Side-chain changes in an antibody Fv against an XRE-family regulator

The binder covered the end of one target helix, the loop that follows it, and a nearby helical patch rich in aromatic residues. The target was a putative XRE-family transcriptional regulator from Actinomycetes, possibly a single domain of it. Structures and effects on binding were all computed, not measured.

Target sequence: MAPPGIGRLIRLARQRRGLSQYQVADALASCSGNHCVDRNRVARWERGGRVPDPYWRHWLGLVLELPRGRLDQAARISYAQRDYYGRIRR

Starting Fv: VH: EVQLVESGGGVVQPGGSLRLSCVASGFSVSKYQINWVRQAPGKGLEWVAFVDARIDYEYYAESVRGRFTISRDDSKNTVFLQMDSLRPEDTAIYYCAKMPRRRLFRRGENYLDHWGQGTLVTVSS VL: QSALTQPASVSGSPGQSITISCTGTSSDIGGGGYVSWYRQHPGEAPKAIIFDTSKRPSGISNRFSGSKFGNTASLTISGLQAEDEADYYCAAFDDSGKRLFGGGTKVTVL

Here is the predicted structure of the unmutated complex.
């Protein structure tokens, strides 16, 4: 069974903690001191529209209680999926 | 009284190394994010790196990544900036500055509320 | 080259109001990034005068106010005084975690 991409991992971890996308965004902003994150950005990460970069993966690990290595592995899977689908669409 | 005092600046040749110190008083470096910001002569401010002791996390500007290393000694209430492979464009006054304390699920203040006086680093032949 | 664009200089007479702009992108100021402003007198370290876009630290005169609209933040100094002559820098995070500074604005009191 193929491991999930990072969007699905984020959504499942958020739901496991009983957090809304707004609450995750608010926690990311408060933890990092960086307010360039809102609910829309979390939603975009979850549905696969964007892969969170290494900076946000660190803070996501803190907020979602996920090892950084799991997030990094899931990000690599998501990049591979986007690259494959990008070639098909072209 | 909250204070930050930088030291360790000096003149060094390209490719050389320096280690800057930022000694804090009136607060514990183990509880706050500490930033290094530099200012080239006659130029503006440029962010260099931060360390967030609460989660033991360091983050670097791309221009210094791989050459600079930030670290702490909590027993001396000090943050360090180890600068290797120095280049002429690293010539600047280096400031350390702190952010206010932050907590999970609570809006943090996003600014540098206290700054040191700076220490001059000159990289030239 | 700075990531946030400020005018190089702004001048005004005592008692007037001046406004300094700070323009970024949808990836920083426009992306919800909060803006801080720092004043630097010659030979001194910067001092924070505005945080969270519009709030003043304790001890900062209410002559200083901040706002933002879209990708542009503004610092307004009302009742301009001689001691306001300094360099002023805006700062914000971008969406990749970089802390950005503007290029600085020299304020001259005529």
């Amino acid at each position: 069974m193929a491991p999930p991409g990072i969007g699905r991992l984020i959504r499942l971890a958020r739901q496991r903690r009983g957090l809304s996308q707004y609450q995750v965004a608010d926690a990311l902003a408060s933890c990092s001191g960086n307010h360039c994150v809102d609910r829309n950005r979390v939603a975009r990460w979850e549905r696969g529209g964007r892969v969170p970069d290494p900076y946000w993966r660190h803070w996501l690990g803190l907020v979602l209680e996920l090892p950084r290595g799991r997030l990094d592995q899931a990000a690599r899977i998501s990049y591979a999926q986007r690259d494959y689908y990008g070639r098909i669409r072209r | 009284e909250v204070q930050l005092v930088e030291s360790g600046g000096g003149v060094v040749q390209p490719g050389g190394s320096l280690r800057l110190s930022c000694v804090a008083s009136g607060f514990s470096v183990s509880k706050y994010q500490i930033n290094w910001v530099r200012q080239a002569p006659g130029k503006g401010l440029e962010w260099v790196a931060f360390v967030d002791a609460r989660i033991d996390y360091e983050y670097y500007a791309e221009s210094v990544r791989g050459r600079f290393t930030i670290s702490r000694d909590d027993s001396k209430n000090t943050v360090f900036l180890q600068m290797d492979s120095l280049r002429p464009e690293d010539t600047a006054i280096y400031y350390c500055a702190k952010m206010p304390r932050r907590r999970l699920f609570r809006r943090g203040e996003n600014y540098l509320d206290h700054w040191g006086q700076g220490t001059l680093v000159t990289v030239s032949s | 080259q700075s990531a946030l664009t400020q005018p190089a200089s702004v001048s005004g007479s005592p008692g007037q109001s001046i406004t300094i702009s700070c323009t970024g992108t949808s990836s920083d100021i426009g992306g919800g990034g909060y803006v801080s402003w720092y004043r630097q007198h010659p030979g001194e370290a910067p001092k924070a005068i505005i945080f969270d876009t519009s709030k003043r630290p304790s001890g900062i005169s209410n002559r200083f106010s901040g706002s933002k609209f879209g990708n542009t933040a503004s610092l307004t100094i009302s009742g301009l005084q001689a001691e306001d002559e300094a360099d002023y820098y805006c700062a914000a995070f971008d969406d990749s975690g970089k802390r950005l500074f503007g290029g600085g604005t020299k304020v001259t009191v005529l």

H: and L: mark the binder's heavy and light chains, each numbered sequentially rather than by an antibody scheme. Residues without a prefix belong to the target. Each candidate was made from and compared with the current lead, initially the starting Fv.

(1) H:Asp52→Ser, in CDR-H2, was expected to give a much weaker binder. The aspartate had only grazed Cys31 and Trp59, yet the serine variant could not be placed reliably on the target. Serine may have been too small to fill the site or support the loop.

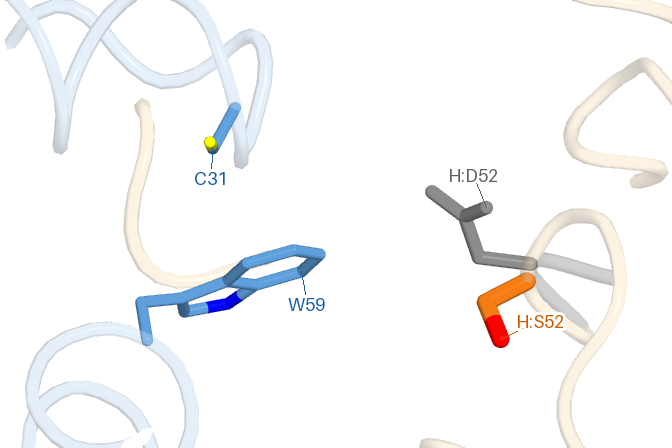
H:Asp52→Ser overlaid on the earlier pose near Cys31 and Trp59, with the old side chain gray, the new one orange and target residues blue. Dashes in these pictures mark polar contacts in a single prediction; the text follows the consensus of the predictions, so the two can differ.

(2) With H:Met99→Asn, in CDR-H3, a far weaker binder was predicted. The methionine had made no consistent target contact, so lost contacts did not explain why the binding mode became uncertain. A polar amide may have disturbed hydrophobic packing within the Fv.

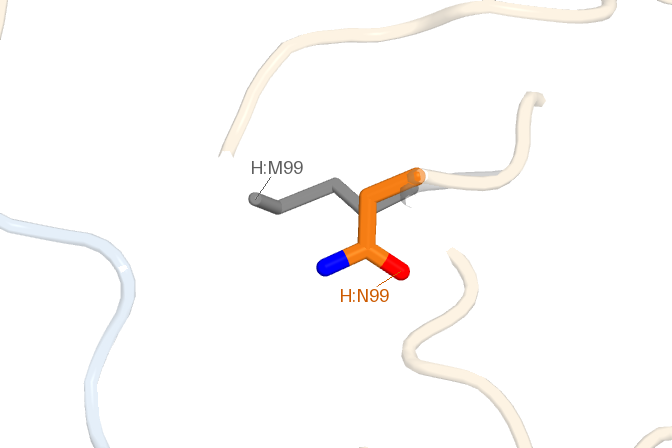
H:Met99→Asn overlaid on the earlier pose, with no target residue close enough to draw.

(3) H:Leu104→Tyr, also in CDR-H3, was expected to weaken binding greatly. Leucine had rested against Cys31, whereas tyrosine yielded no dependable model of the complex. This nonpolar spot probably suited a compact aliphatic group better than a long ring with a hydroxyl.

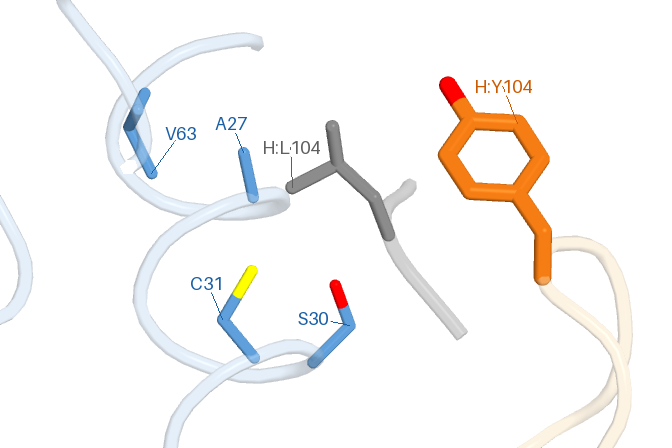
H:Leu104→Tyr overlaid on the earlier pose near Ala27, Ser30, Cys31 and Val63.

(4) L:Asp28→Asn, in CDR-L1, produced what was expected to be a much stronger binder. Both residues merely brushed Cys36, although elsewhere H:Arg54 gained contact with Trp59. The local contacts did not explain the gain; removing a negative charge while keeping the shape may have helped the loop settle. This candidate became the current lead.

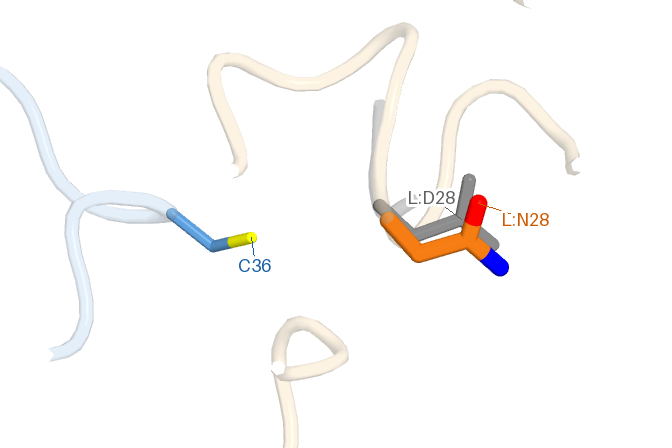
L:Asp28→Asn beside Cys36.

(5) The candidate carrying H:Asn110→Tyr, in CDR-H3, was expected to be a much weaker binder. Asparagine had lain against Gly33 and hydrogen-bonded to His35. Tyrosine kept only the Gly33 contact, and H:Leu104 lost touch with Val63, suggesting that the large ring shifted the loop.

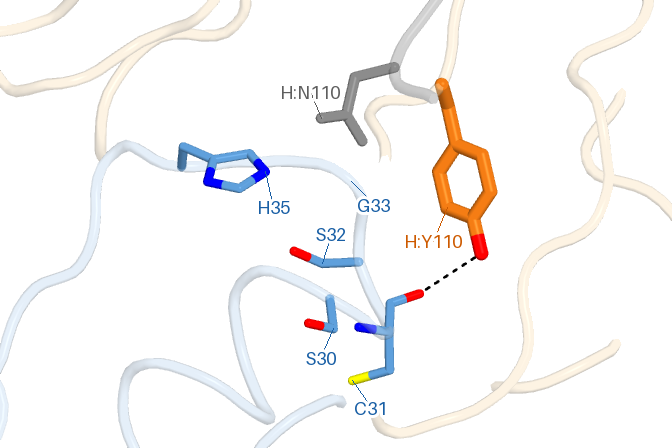
H:Asn110→Tyr with the target stretch from Ser30 to Gly33, and His35.

(6) H:Asn110→His likewise gave a far weaker predicted binder. Histidine touched Gly33 and His35 and hydrogen-bonded to the Gly33 backbone, but lacked asparagine's hydrogen bond to His35. Since both rings fared poorly, a small amide appeared to fit best against this target loop.

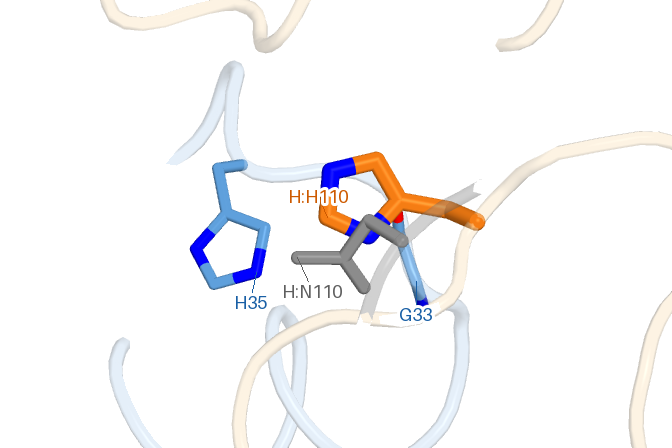
H:Asn110→His beside Gly33 and His35.

(7) For H:Arg107→Leu, in CDR-H3, the expectation was a much weaker binder. Arginine had been in marginal contact with Asp26 and Ser30, and the leucine variant's placement was uncertain. Positive charge near the acidic Asp26 may have mattered more than that light contact implied.

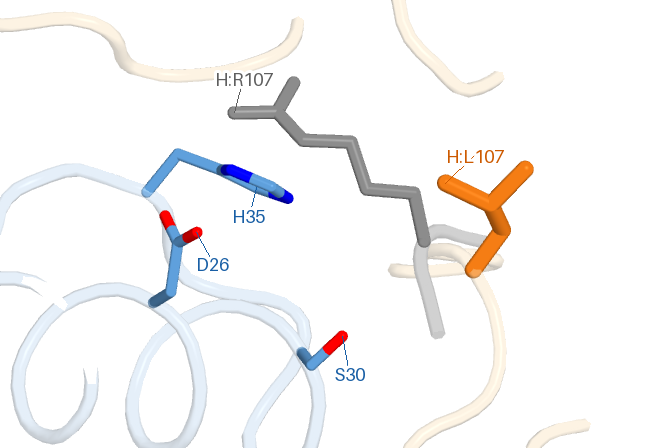
H:Arg107→Leu near Asp26, Ser30 and His35.

(8) L:Gly97→Trp, in CDR-L3, sharply lowered predicted binding. Glycine had skimmed Asn34 and Tyr55, while tryptophan left no trustworthy arrangement of the complex. The indole probably lacked room, or the loop needed glycine's backbone flexibility.

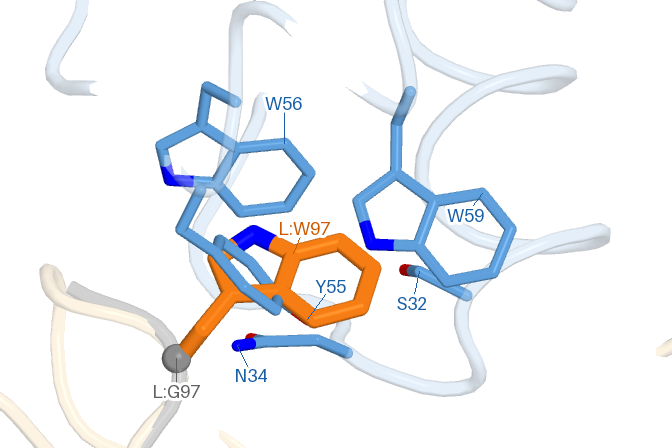
L:Gly97→Trp overlaid on the earlier pose near Asn34, Tyr55, Trp56 and Trp59.

(9) A weaker binder was expected from L:Gly32→Ala, in CDR-L1. Contact with His35 was faint before and after, and so did not account for the decline. The added methyl group may have restricted this glycine-rich loop.

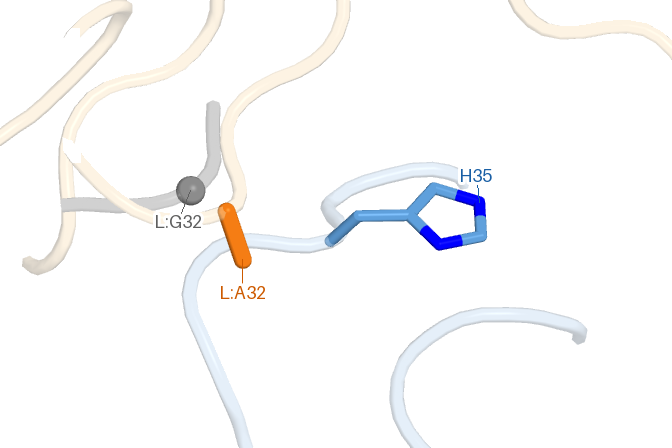
L:Gly32→Ala beside His35.

(10) L:Tyr34→Trp, also in CDR-L1, was expected to make a far weaker binder. The tyrosine ring had leaned against His35, but the tryptophan variant could not be positioned with confidence. The wider, fused ring may have exceeded the available space.

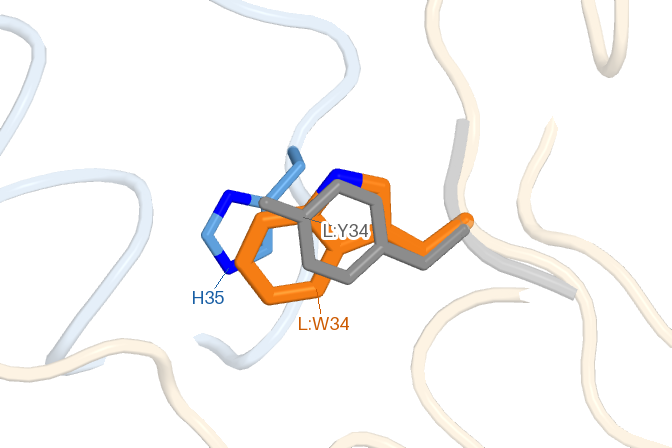
L:Tyr34→Trp overlaid on the earlier pose beside His35.

(11) H:Asp52→Phe resulted in a weaker predicted binder. Phenylalanine kept the contact that aspartate made with Trp59 in the current lead, but nearby H:Arg54 lost both its own Trp59 contact and its hydrogen bond to the Cys31 backbone. With serine also unfavorable, aspartate's size and charge may together have helped to organize CDR-H2.

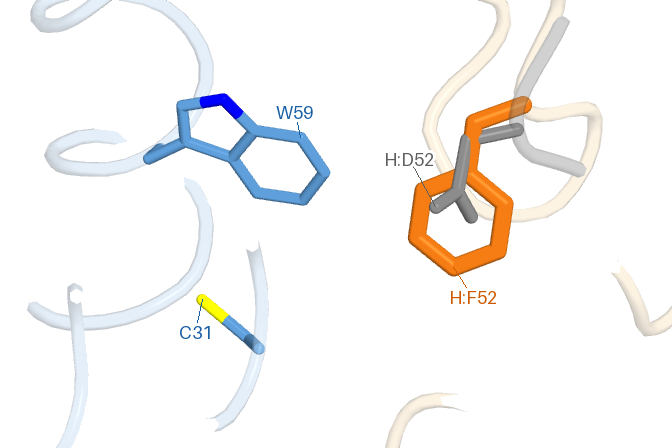
H:Asp52→Phe near Cys31 and Trp59.

(12) H:Tyr57→Phe, in CDR-H2, was expected to be a stronger binder. Tyrosine had contacted His58; phenylalanine preserved that contact and also reached Tyr55. Removing the hydroxyl plausibly let the ring sit more closely against this aromatic patch. The candidate became the current lead, retaining L:Asn28.

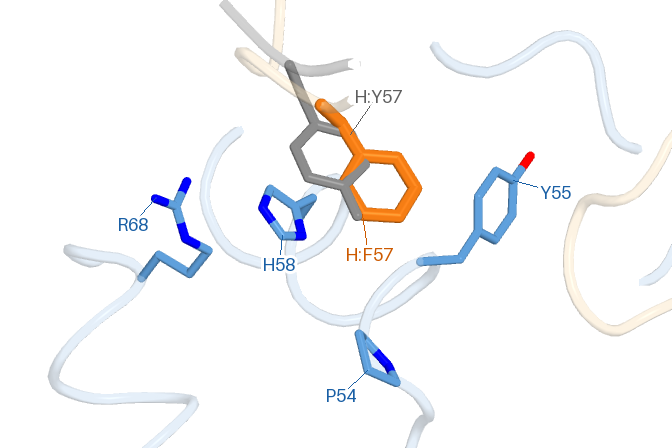
H:Tyr57→Phe near Pro54, Tyr55, His58 and Arg68.

(13) L:Asp94→Glu, in CDR-L3, left the Fv a weaker binder by prediction. The backbone hydrogen bond to Asn34 persisted, while neighboring L:Asp95 exchanged its backbone hydrogen bond to Arg41 for a salt bridge with the same residue. The longer side chain may have nudged the loop out of place, at a cost the new charge pair did not repay.

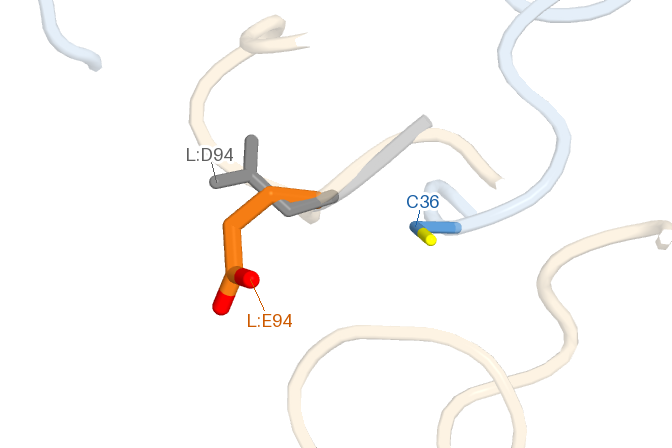
L:Asp94→Glu near Cys36.

(14) With H:Arg102→Pro, in CDR-H3, an about equally strong binder was expected. Arginine had hydrogen-bonded to the Ser30 backbone and touched Cys31 and Gly33, whereas proline met only Ser30. Contacts also disappeared between H:Leu104 and Cys31, H:Phe105 and Ala27, and H:Asn110 and Gly33. Proline's rigidity may have offset these losses, but the contacts alone did not explain the tie. The change was not kept.

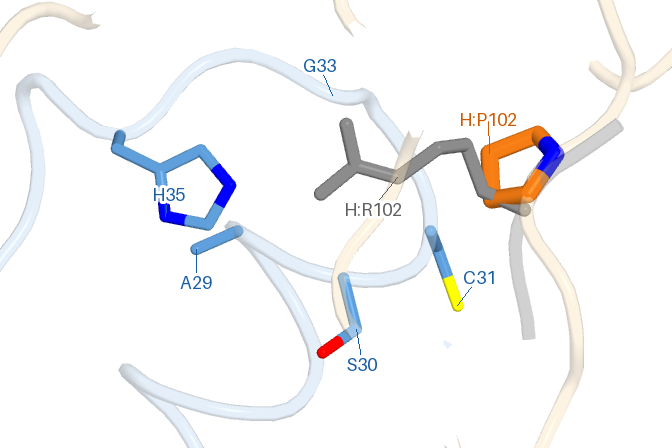
H:Arg102→Pro near Ala29, Ser30, Cys31, Gly33 and His35.

(15) L:Tyr34→Phe was expected to give a comparable binder. Either ring lay against His35, suggesting that the hydroxyl contributed little and, given the tryptophan result, that ring size mattered more. The current lead kept tyrosine.

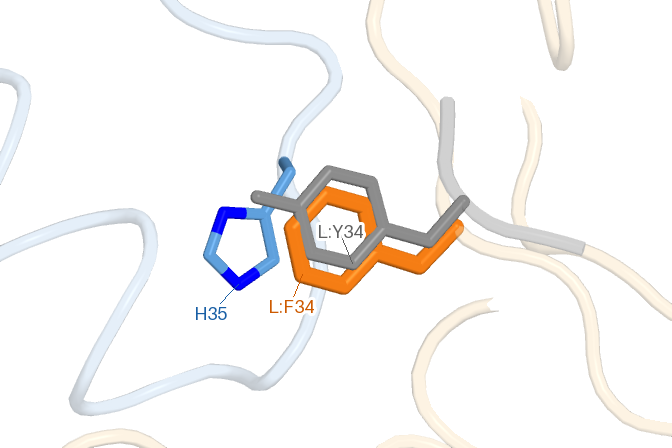
L:Tyr34→Phe beside His35.

The best design overall was candidate 12, which combined L:Asp28→Asn + H:Tyr57→Phe. It had a confidently modelled interface and was expected to be a much stronger binder than the starting Fv.

Final Fv: VH: EVQLVESGGGVVQPGGSLRLSCVASGFSVSKYQINWVRQAPGKGLEWVAFVDARIDFEYYAESVRGRFTISRDDSKNTVFLQMDSLRPEDTAIYYCAKMPRRRLFRRGENYLDHWGQGTLVTVSS VL: QSALTQPASVSGSPGQSITISCTGTSSNIGGGGYVSWYRQHPGEAPKAIIFDTSKRPSGISNRFSGSKFGNTASLTISGLQAEDEADYYCAAFDDSGKRLFGGGTKVTVL

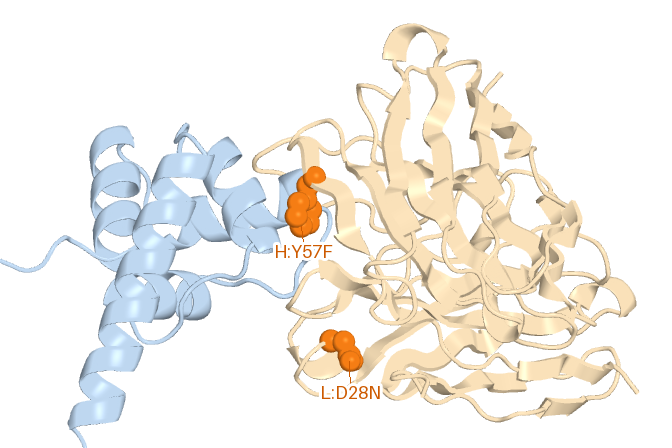
The whole final complex, with the target pale blue, the binder pale orange and the side chains that differ from the start as orange spheres.

On the aromatic patch, the predictions favored hydrophobic cover: H:Phe57 against Tyr55 and His58, with aspartate retained at H:52 beside Trp59. The untested H:Phe50, H:Ile55 and H:Tyr59 completed that cover. At the helix end, they favored a compact aliphatic H:Leu104 against Cys31 and a positive H:Arg107, which formed a salt bridge with Asp26 in the final model. The untested H:Phe105 lay against Ala27, and H:102 tolerated either arginine or proline.

Along the target loop, the predictions favored a small amide at H:110 by Gly33 and a single six-membered ring at L:34 against His35. CDR-L3 supplied backbone hydrogen bonds, from L:Asp94 to Asn34 and from L:Asp95 to Arg41 and Trp56. Among residues with little or no target contact, neutral asparagine was preferred at L:28, glycine at L:32 and L:97, and methionine at H:99. The main predicted liabilities were added bulk at H:104, H:110, L:34, L:94 and the two glycines, and loss of the charged side chains at H:52 and H:107.